Engineer: The target is Peptidase S24-like from Eubacteriales, possibly one domain of it: MAKVVKQVKSELIFPIIKEILDTGKSTRITVTGLSMYPFLREHIDSVELSNTSFINIHRGDIVMILRDSNEYVMHRVYRKEIDCFYIVGDAQQWIEGPLRPDQLVAIIIAVWRENKRIECINIWWRLLSSVWLLLLPLRCFIIRTYPKIRKLI

The starting minibinder is: MEYESDEAFAAAMLEAVRNPKNFGLFDPDDDDDDVAIRHVARPDPETGELEPYLAFNGIPIIILN

Computed backbone of the complex, before any changes:
């Protein structure tokens, strides 16, 4: 921490990360943003990114995509169809899509917490991921009621 | 070596990515070998344990949204 670090905007660094992935190498980055809480905690967890293809992604995978607005976003695959797919942030209540296959940038293959590597193919990780997607309607309910309760106080 | 701007830093890193000789394995000693792109160790502020971060020329990169 006391050493020099370089802070770089995502729109500058992620094209470089994409080129790293295109060489077949994986890379590890620190999680930023709150949209994947509680599975990915900002500035605490890190993730391993790997190259992928549209054919190889499935419901429950965490992927990085590029929006048409040039934003890089890391969210969970909700549903895949023949020529498009849909994603949702773990802390969000809305589903994003249809996304085109060319918007797919990377897949998360491992999460790092407290010096422990959790592979995303791990059975317990897959189970928790599936359960969290199943609970999506409850997230919408909780998020809708919390701001109204705060306004009454 | 300092870069004049974030864009200059990114351009230099992008050029380095295109040569496979510029890639290294994680090095907890944080150095200083001949490879430009590797993961370097940084202490977790809470536990003090070393965590690898993507780095260019030994400088860890923090990604801003």

Analyst: All the structures and binding changes discussed here are computational predictions, not observations.

Engineer: What happens with F23L/P52L?

Analyst: The variant ranks better and becomes the current lead. In a binder loop, Leu23 keeps the target's Lys25 and trades Ile20 for Thr23, while binder Leu54 picks up Ile20. Leu52 meets target Arg28 as proline did, but may suit the second strand better. Neither swap is tested alone.

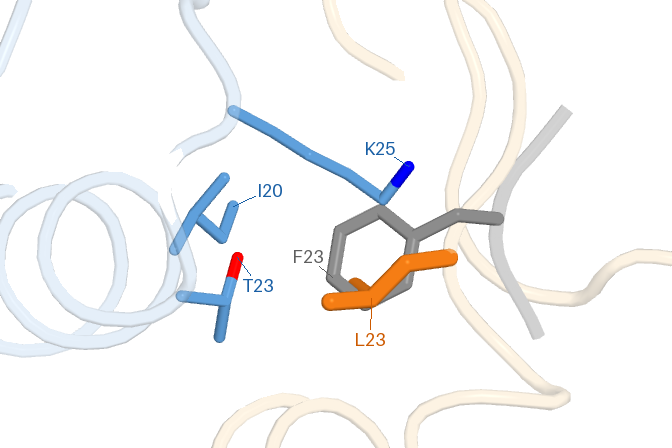
F23L beside target Ile20, Thr23 and Lys25, with the old side chain gray, the new one orange and target residues blue. Throughout, dashed lines are the polar contacts of just the one model drawn; the discussion ignores those that don't recur across predictions.

Engineer: And G24E/L52Q/P60L/I63E?

Analyst: It ranks far worse, with no reliable placement on the target. In the current lead, third-strand Ile63 nestles against the target's Ile13, Phe14 and Ile29. Putting a charge into that greasy patch is a plausible cause, though the other swaps may contribute.

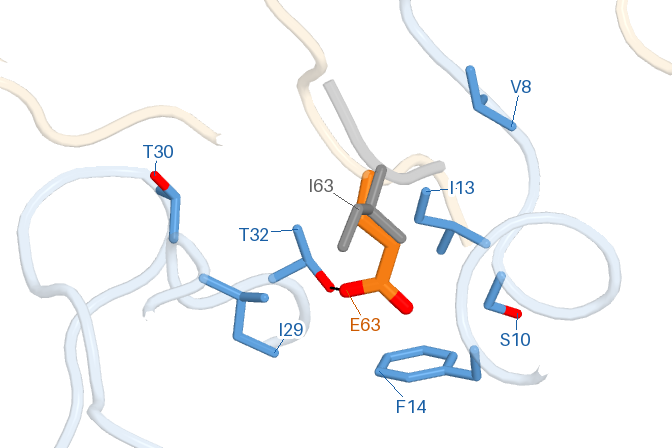
I63E near target Ile13, Phe14 and Ile29.

Engineer: What about V17A/F26L/A41R/I62F?

Analyst: The modelled interaction gets stronger, and all four swaps carry forward. Phe62 preserves the third strand's backbone hydrogen bonds to target Lys6 and Val8, while its ring reaches His43 in place of Val5. Loop residue Leu26 retains target Arg28 and Glu48, exchanging Ser26 for Thr27. The binder's smaller Ala17 recedes from the interface, and its Arg41 finds no lasting partner.

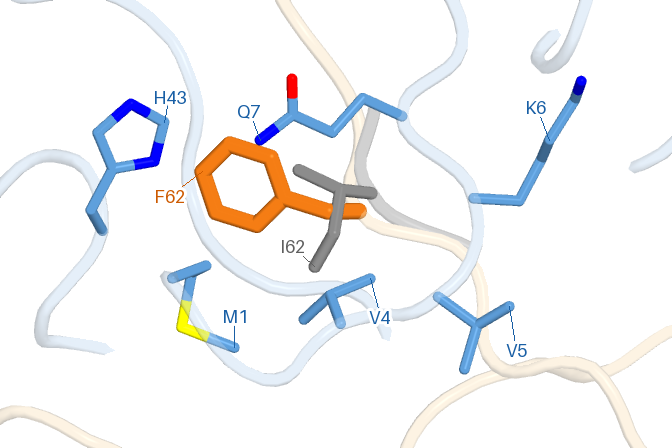
I62F with target Val5, Lys6, Gln7 and His43.

Engineer: How does D6P/E51Y/L54M do?

Analyst: It is expected to be a weaker binder. Salt bridges disappear between binder Asp6 and target Lys6, and between binder Glu51 and target Arg28. Binder Tyr51 now touches the target's His43 and Met54 adds its Thr27, but these contacts apparently do not compensate.

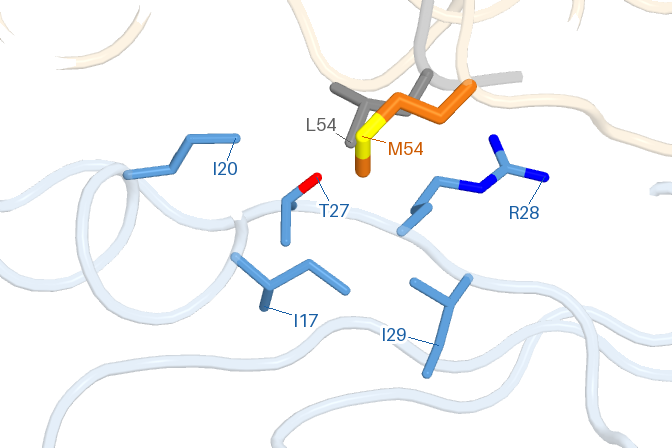
L54M near target Ile20 and Thr27.

Engineer: Next is A10I/L26R/E49Q/F62S.

Analyst: The modelled interaction gets much weaker. Binder Arg26 abandons the target's Thr27, Arg28 and Glu48, perhaps repelled by that arginine. Binder Gln49 loses the hydrogen bond to target Asn115, and little Ser62 no longer reaches target His43. This comes despite Ile10 in the binder's helix covering more nonpolar surface.

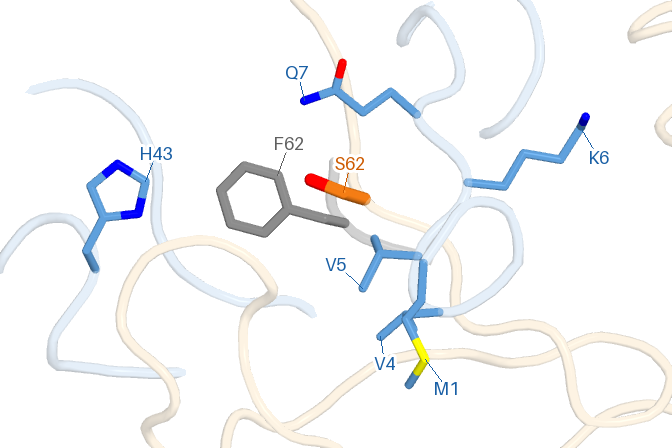
F62S with target Gln7 and His43.

Engineer: What do A10V/L23F/F62I/L64E do?

Analyst: Together they rank worse. Binder Glu64 maintains the backbone pairing but gives up leucine's contact with target Gln7 and Val8, turning to Lys9. Binder Ile62 trades target His43 for Val5, and Phe23 loses a backbone hydrogen bond to target Lys25. Binder Val10 adds target Ile16, evidently not enough.

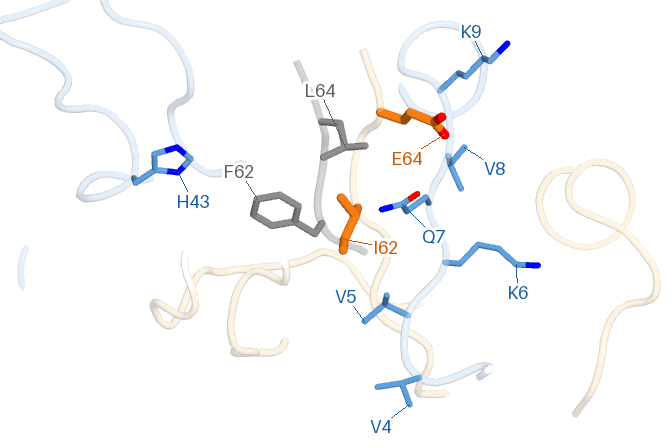
F62I/L64E along target Val5, Gln7, Val8 and Lys9.

Engineer: And I59V/P60I/F62L, all in the third strand?

Analyst: That is expected to be a much weaker binder. Unlike proline, Ile60 has a backbone NH, and a hydrogen bond forms with target Val4, which Val59 also touches. However, Leu62 loses the target's His43, and its Ile20, Arg28 and Ile29 lose contacts elsewhere. The extended pairing may come at the cost of the wider fit.

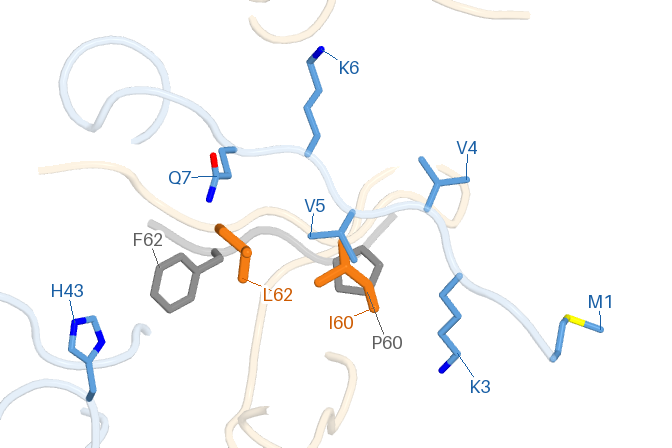
F62L/P60I near target Val4, Val5 and His43.

Engineer: How about E49L/P60M/F62Y?

Analyst: This variant ranks worse. Binder Met60 also bonds to target Val4, and Tyr62 keeps phenylalanine's partners. Binder Leu49 exchanges the hydrogen bond to target Asn115 for contact with Glu114, and binder Glu51's salt bridge disappears. No clear culprit emerges.

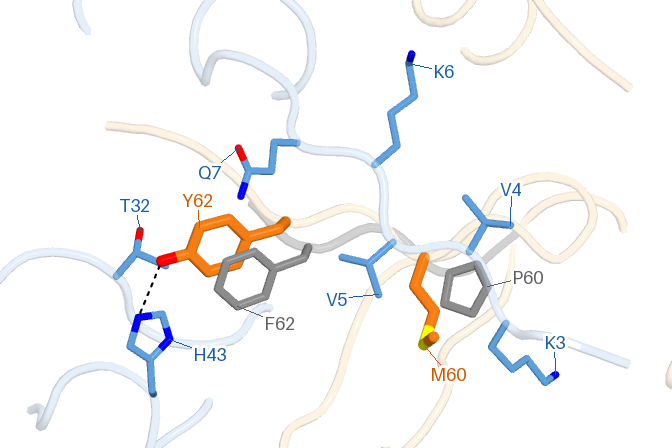
F62Y/P60M beside target Val4, Val5, Gln7 and His43.

Engineer: What of E49Y/E51I/L52F/L54Y in the second strand?

Analyst: It ranks far worse, and the binder's position becomes uncertain. Both glutamates lose their polar links, to target Asn115 and Arg28. Rings also replace the leucines lying against target Arg28 and Ile20, which may crowd that face.

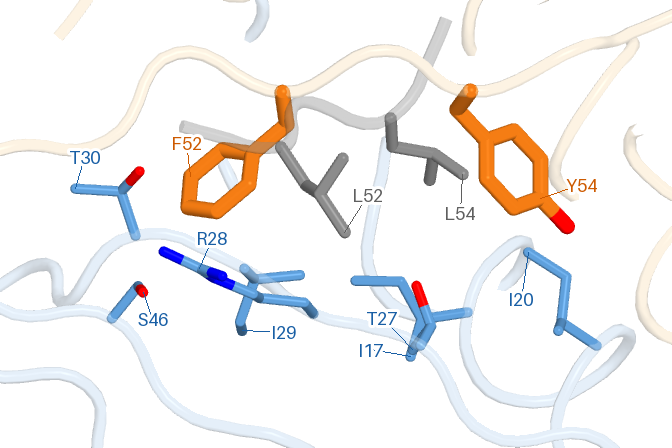
L52F/L54Y laid onto the earlier design's pose, near target Ile20 and Arg28.

Engineer: And in the helix, A10E/L14F?

Analyst: The modelled interaction gets weaker. Binder Leu14 lies against the target's helix at Ile16 and Glu19, whereas Phe14 shifts to Leu12. Binder Glu10 still touches that leucine, now with a charged side chain. Either a poorly fitting ring or charge beside nonpolar surface could be responsible.

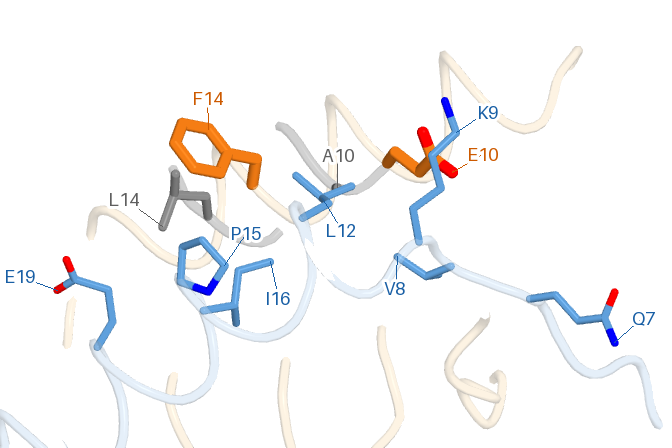
L14F/A10E facing target Leu12, Ile16 and Glu19.

Engineer: Where does L14M/R18M/E49R/L54S land?

Analyst: It ranks far worse, without a trustworthy complex to inspect. Serine cannot supply the nonpolar bulk that binder Leu54 offers target Ile20, and the helix loses both the leucine against target Ile16 and a positive charge near Glu19. Those are only possible causes.

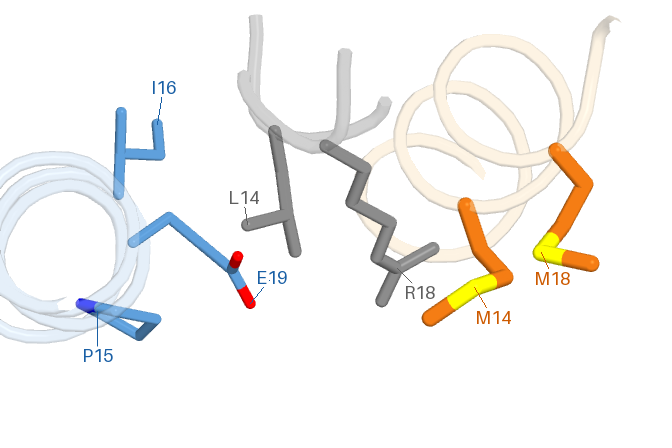
L14M/R18M laid onto the earlier design's pose, near target Ile16 and Glu19.

Engineer: What comes of L23Y/H39Y?

Analyst: A much weaker binder is expected. First-strand Tyr39 retains histidine's hydrogen bonds to target Thr27 and Arg28, and Tyr23 keeps leucine's neighbours but drops the backbone bond to target Lys25. Binder Leu26 loses target Arg28 and Glu48, and binder Glu51 loses its salt bridge, so the larger rings may unsettle their surroundings.

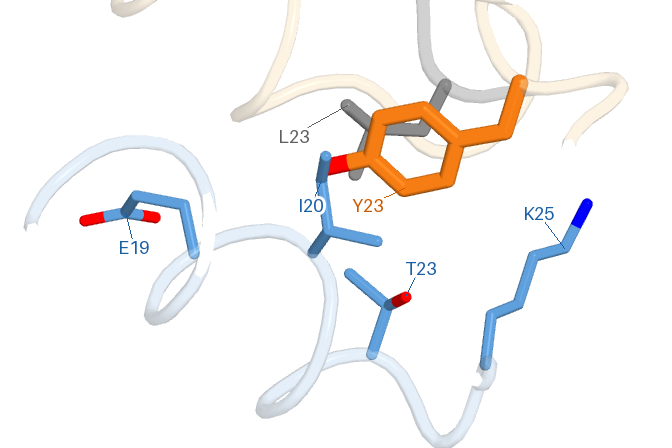
L23Y with target Ile20, Thr23 and Lys25.

Engineer: And F9L/E49R/P60A?

Analyst: This ranks better and becomes the current lead. Binder Ala60 adds the backbone bond to target Val4, as isoleucine and methionine did, but with less bulk. Binder Arg18 forms a salt bridge with target Glu19. Meanwhile, binder Leu9 loses target Val8, Arg49 loses target Asn115, and Glu51's salt bridge goes, so those contacts appear dispensable.

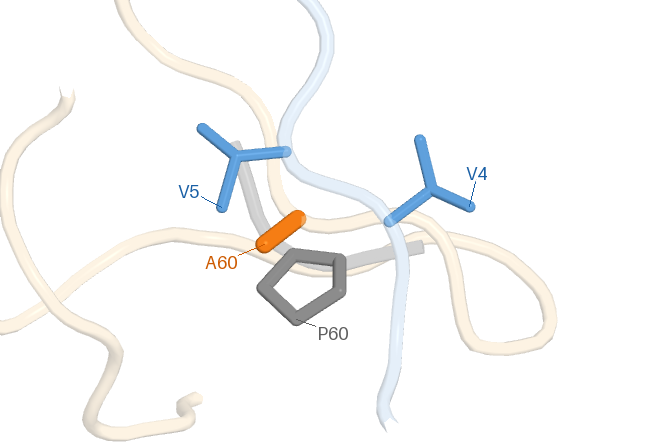
P60A beside target Val4 and Val5.

Engineer: What about R42F/D44N in the first strand?

Analyst: The modelled interaction gets stronger, making this the current lead. Where Arg42 touched only target Val5, Phe42 spreads across Ala2, Lys3, Val4 and Val5. A neutral ring plausibly suits this stretch of small nonpolar residues and lysines better than a positive charge. Asn44, like aspartate, only grazes target His43, though its share is not isolated.

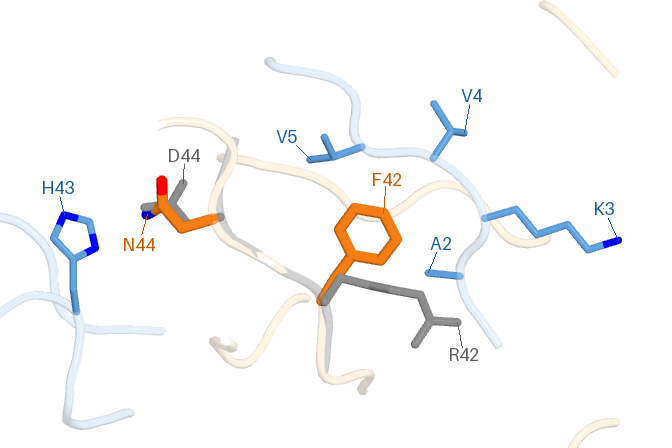
R42F/D44N with target Ala2, Lys3, Val4, Val5 and His43.

Engineer: How does L26T/H39Y fare?

Analyst: It ranks far worse. Binder Leu26 spans the target's Ser26, Thr27, Arg28, Glu48 and Trp112, while the shorter, more polar threonine holds none of them steadily. This time binder Tyr39 also loses the hydrogen bond to target Thr27.

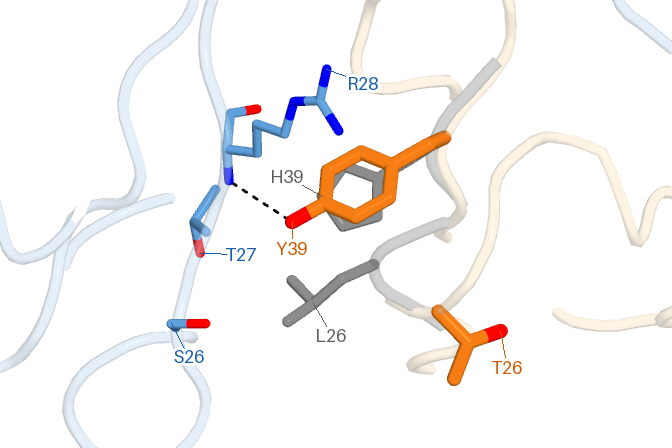
L26T/H39Y near target Ser26, Thr27 and Arg28, with the old binder laid onto the new pose.

Engineer: And E7F/P28E?

Analyst: The variant is expected to be a far weaker binder, and no dependable arrangement emerges. Binder Glu7 touches target Leu12, and Pro28 only brushes target Arg28, so the contacts explain little. Replacing proline might loosen the loop carrying binder Leu26.

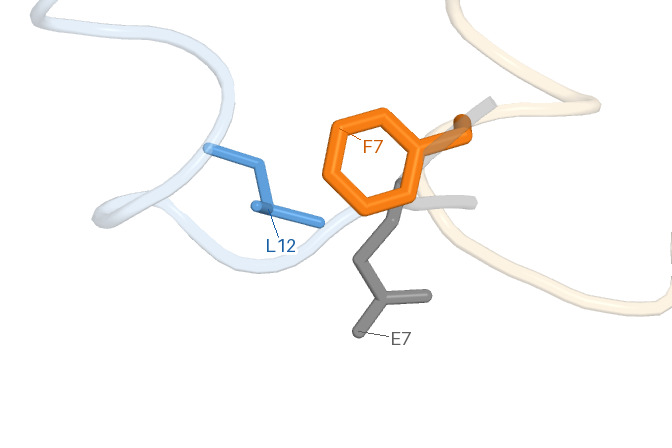
E7F laid onto the earlier design's pose, beside target Leu12.

Engineer: What happens with D6F/A10P/P45Q/N65A?

Analyst: It ranks much worse, with the docking unresolved. Proline at binder position 10 probably disrupts the helix. The other swaps remove side chains that form a salt bridge with target Lys6, rest against its Val5 and hydrogen-bond to its Thr32.

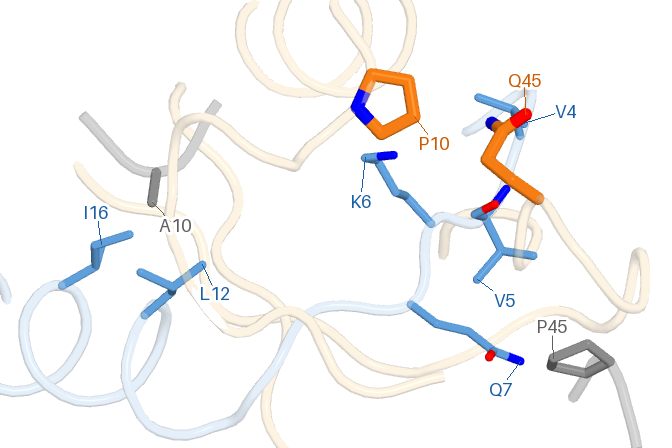
P45Q/A10P laid onto the earlier design's pose, near target Val5, Leu12 and Ile16.

Engineer: How about L52W/I61V?

Analyst: The modelled interaction gets far weaker. Binder Trp52 keeps target Arg28 and the backbone bond to Thr30 but loses Ser46, and binder Leu26 loses its hold on target Trp112 and its backbone bond to Arg28. Binder Val61 still meets target Val8 and Ile13. Tryptophan may be too bulky, or valine may fill its site less well.

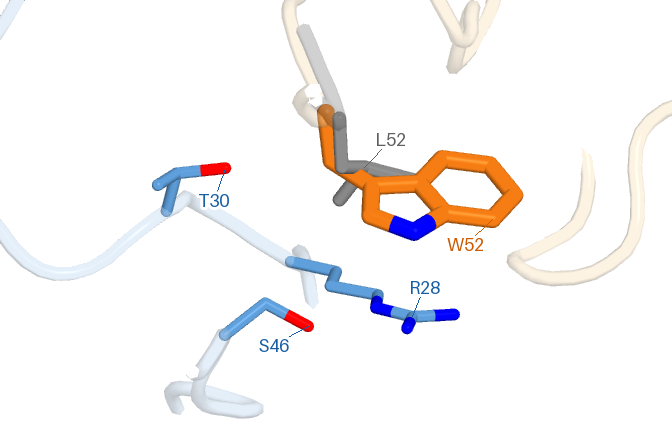
L52W with target Arg28, Thr30 and Ser46.

Engineer: And H39Q/G58E?

Analyst: That ranks far worse. Binder loop residue Glu58 adds a backbone bond to target Val4, but binder Gln39 loses target Thr27, and Leu26 slips off target Arg28. Binder Arg41 also ends up near that arginine's like charge. The disturbance around the target's Thr27 and Arg28 seems to outweigh the gain.

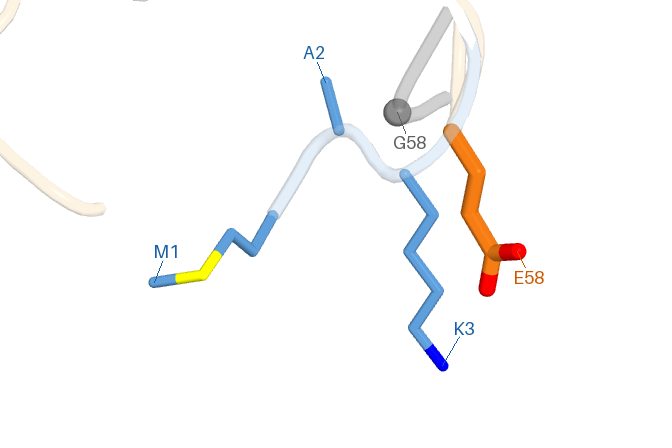
G58E beside target Met1, Ala2 and Lys3.

Engineer: Which design is best overall?

Analyst: The one completed by R42F/D44N, which also carries F23L/P52L, V17A/F26L/A41R/I62F and F9L/E49R/P60A. It ranks far better than the start and has a confidently predicted interface. Its sequence is: MEYESDEALAAAMLEAARNPKNLGLLDPDDDDDDVAIRHVRFPNPETGRLELYLAFNGIAIFILN

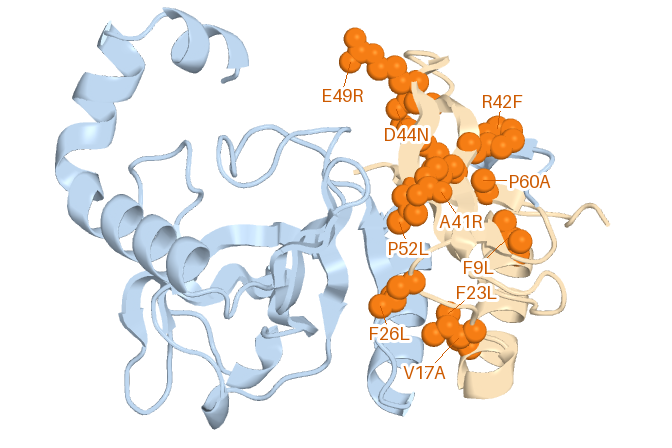
The final complex, with the target pale blue, the binder pale orange and side chains that differ from the start as orange spheres.

Engineer: What does this target want from a binder?

Analyst: The predictions favor a strand, binder residues 60 to 64, pairing backbone to backbone with the target from Val4 to Ser10. They favor small Ala60, aromatic Phe62, and nonpolar Ile61, Ile63 and Leu64 against the target's Val8, Ile13 and Phe14, with binder Phe42 covering the target's N-terminal stretch.

Around target Thr27 and Arg28, they favor leucines at binder positions 26 and 52, and histidine at 39, where every variant with a replacement ranks far worse. Binder Leu14 and Leu23 cover target Ile16 and Ile20, while binder Asp6 and Arg18 complement target Lys6 and Glu19.

They argue against charge at binder positions 63 and 64, polar side chains at 26, large rings at 14, 23 and 52, and proline within the helix. Since the swaps always come in groups, each preference remains an inference.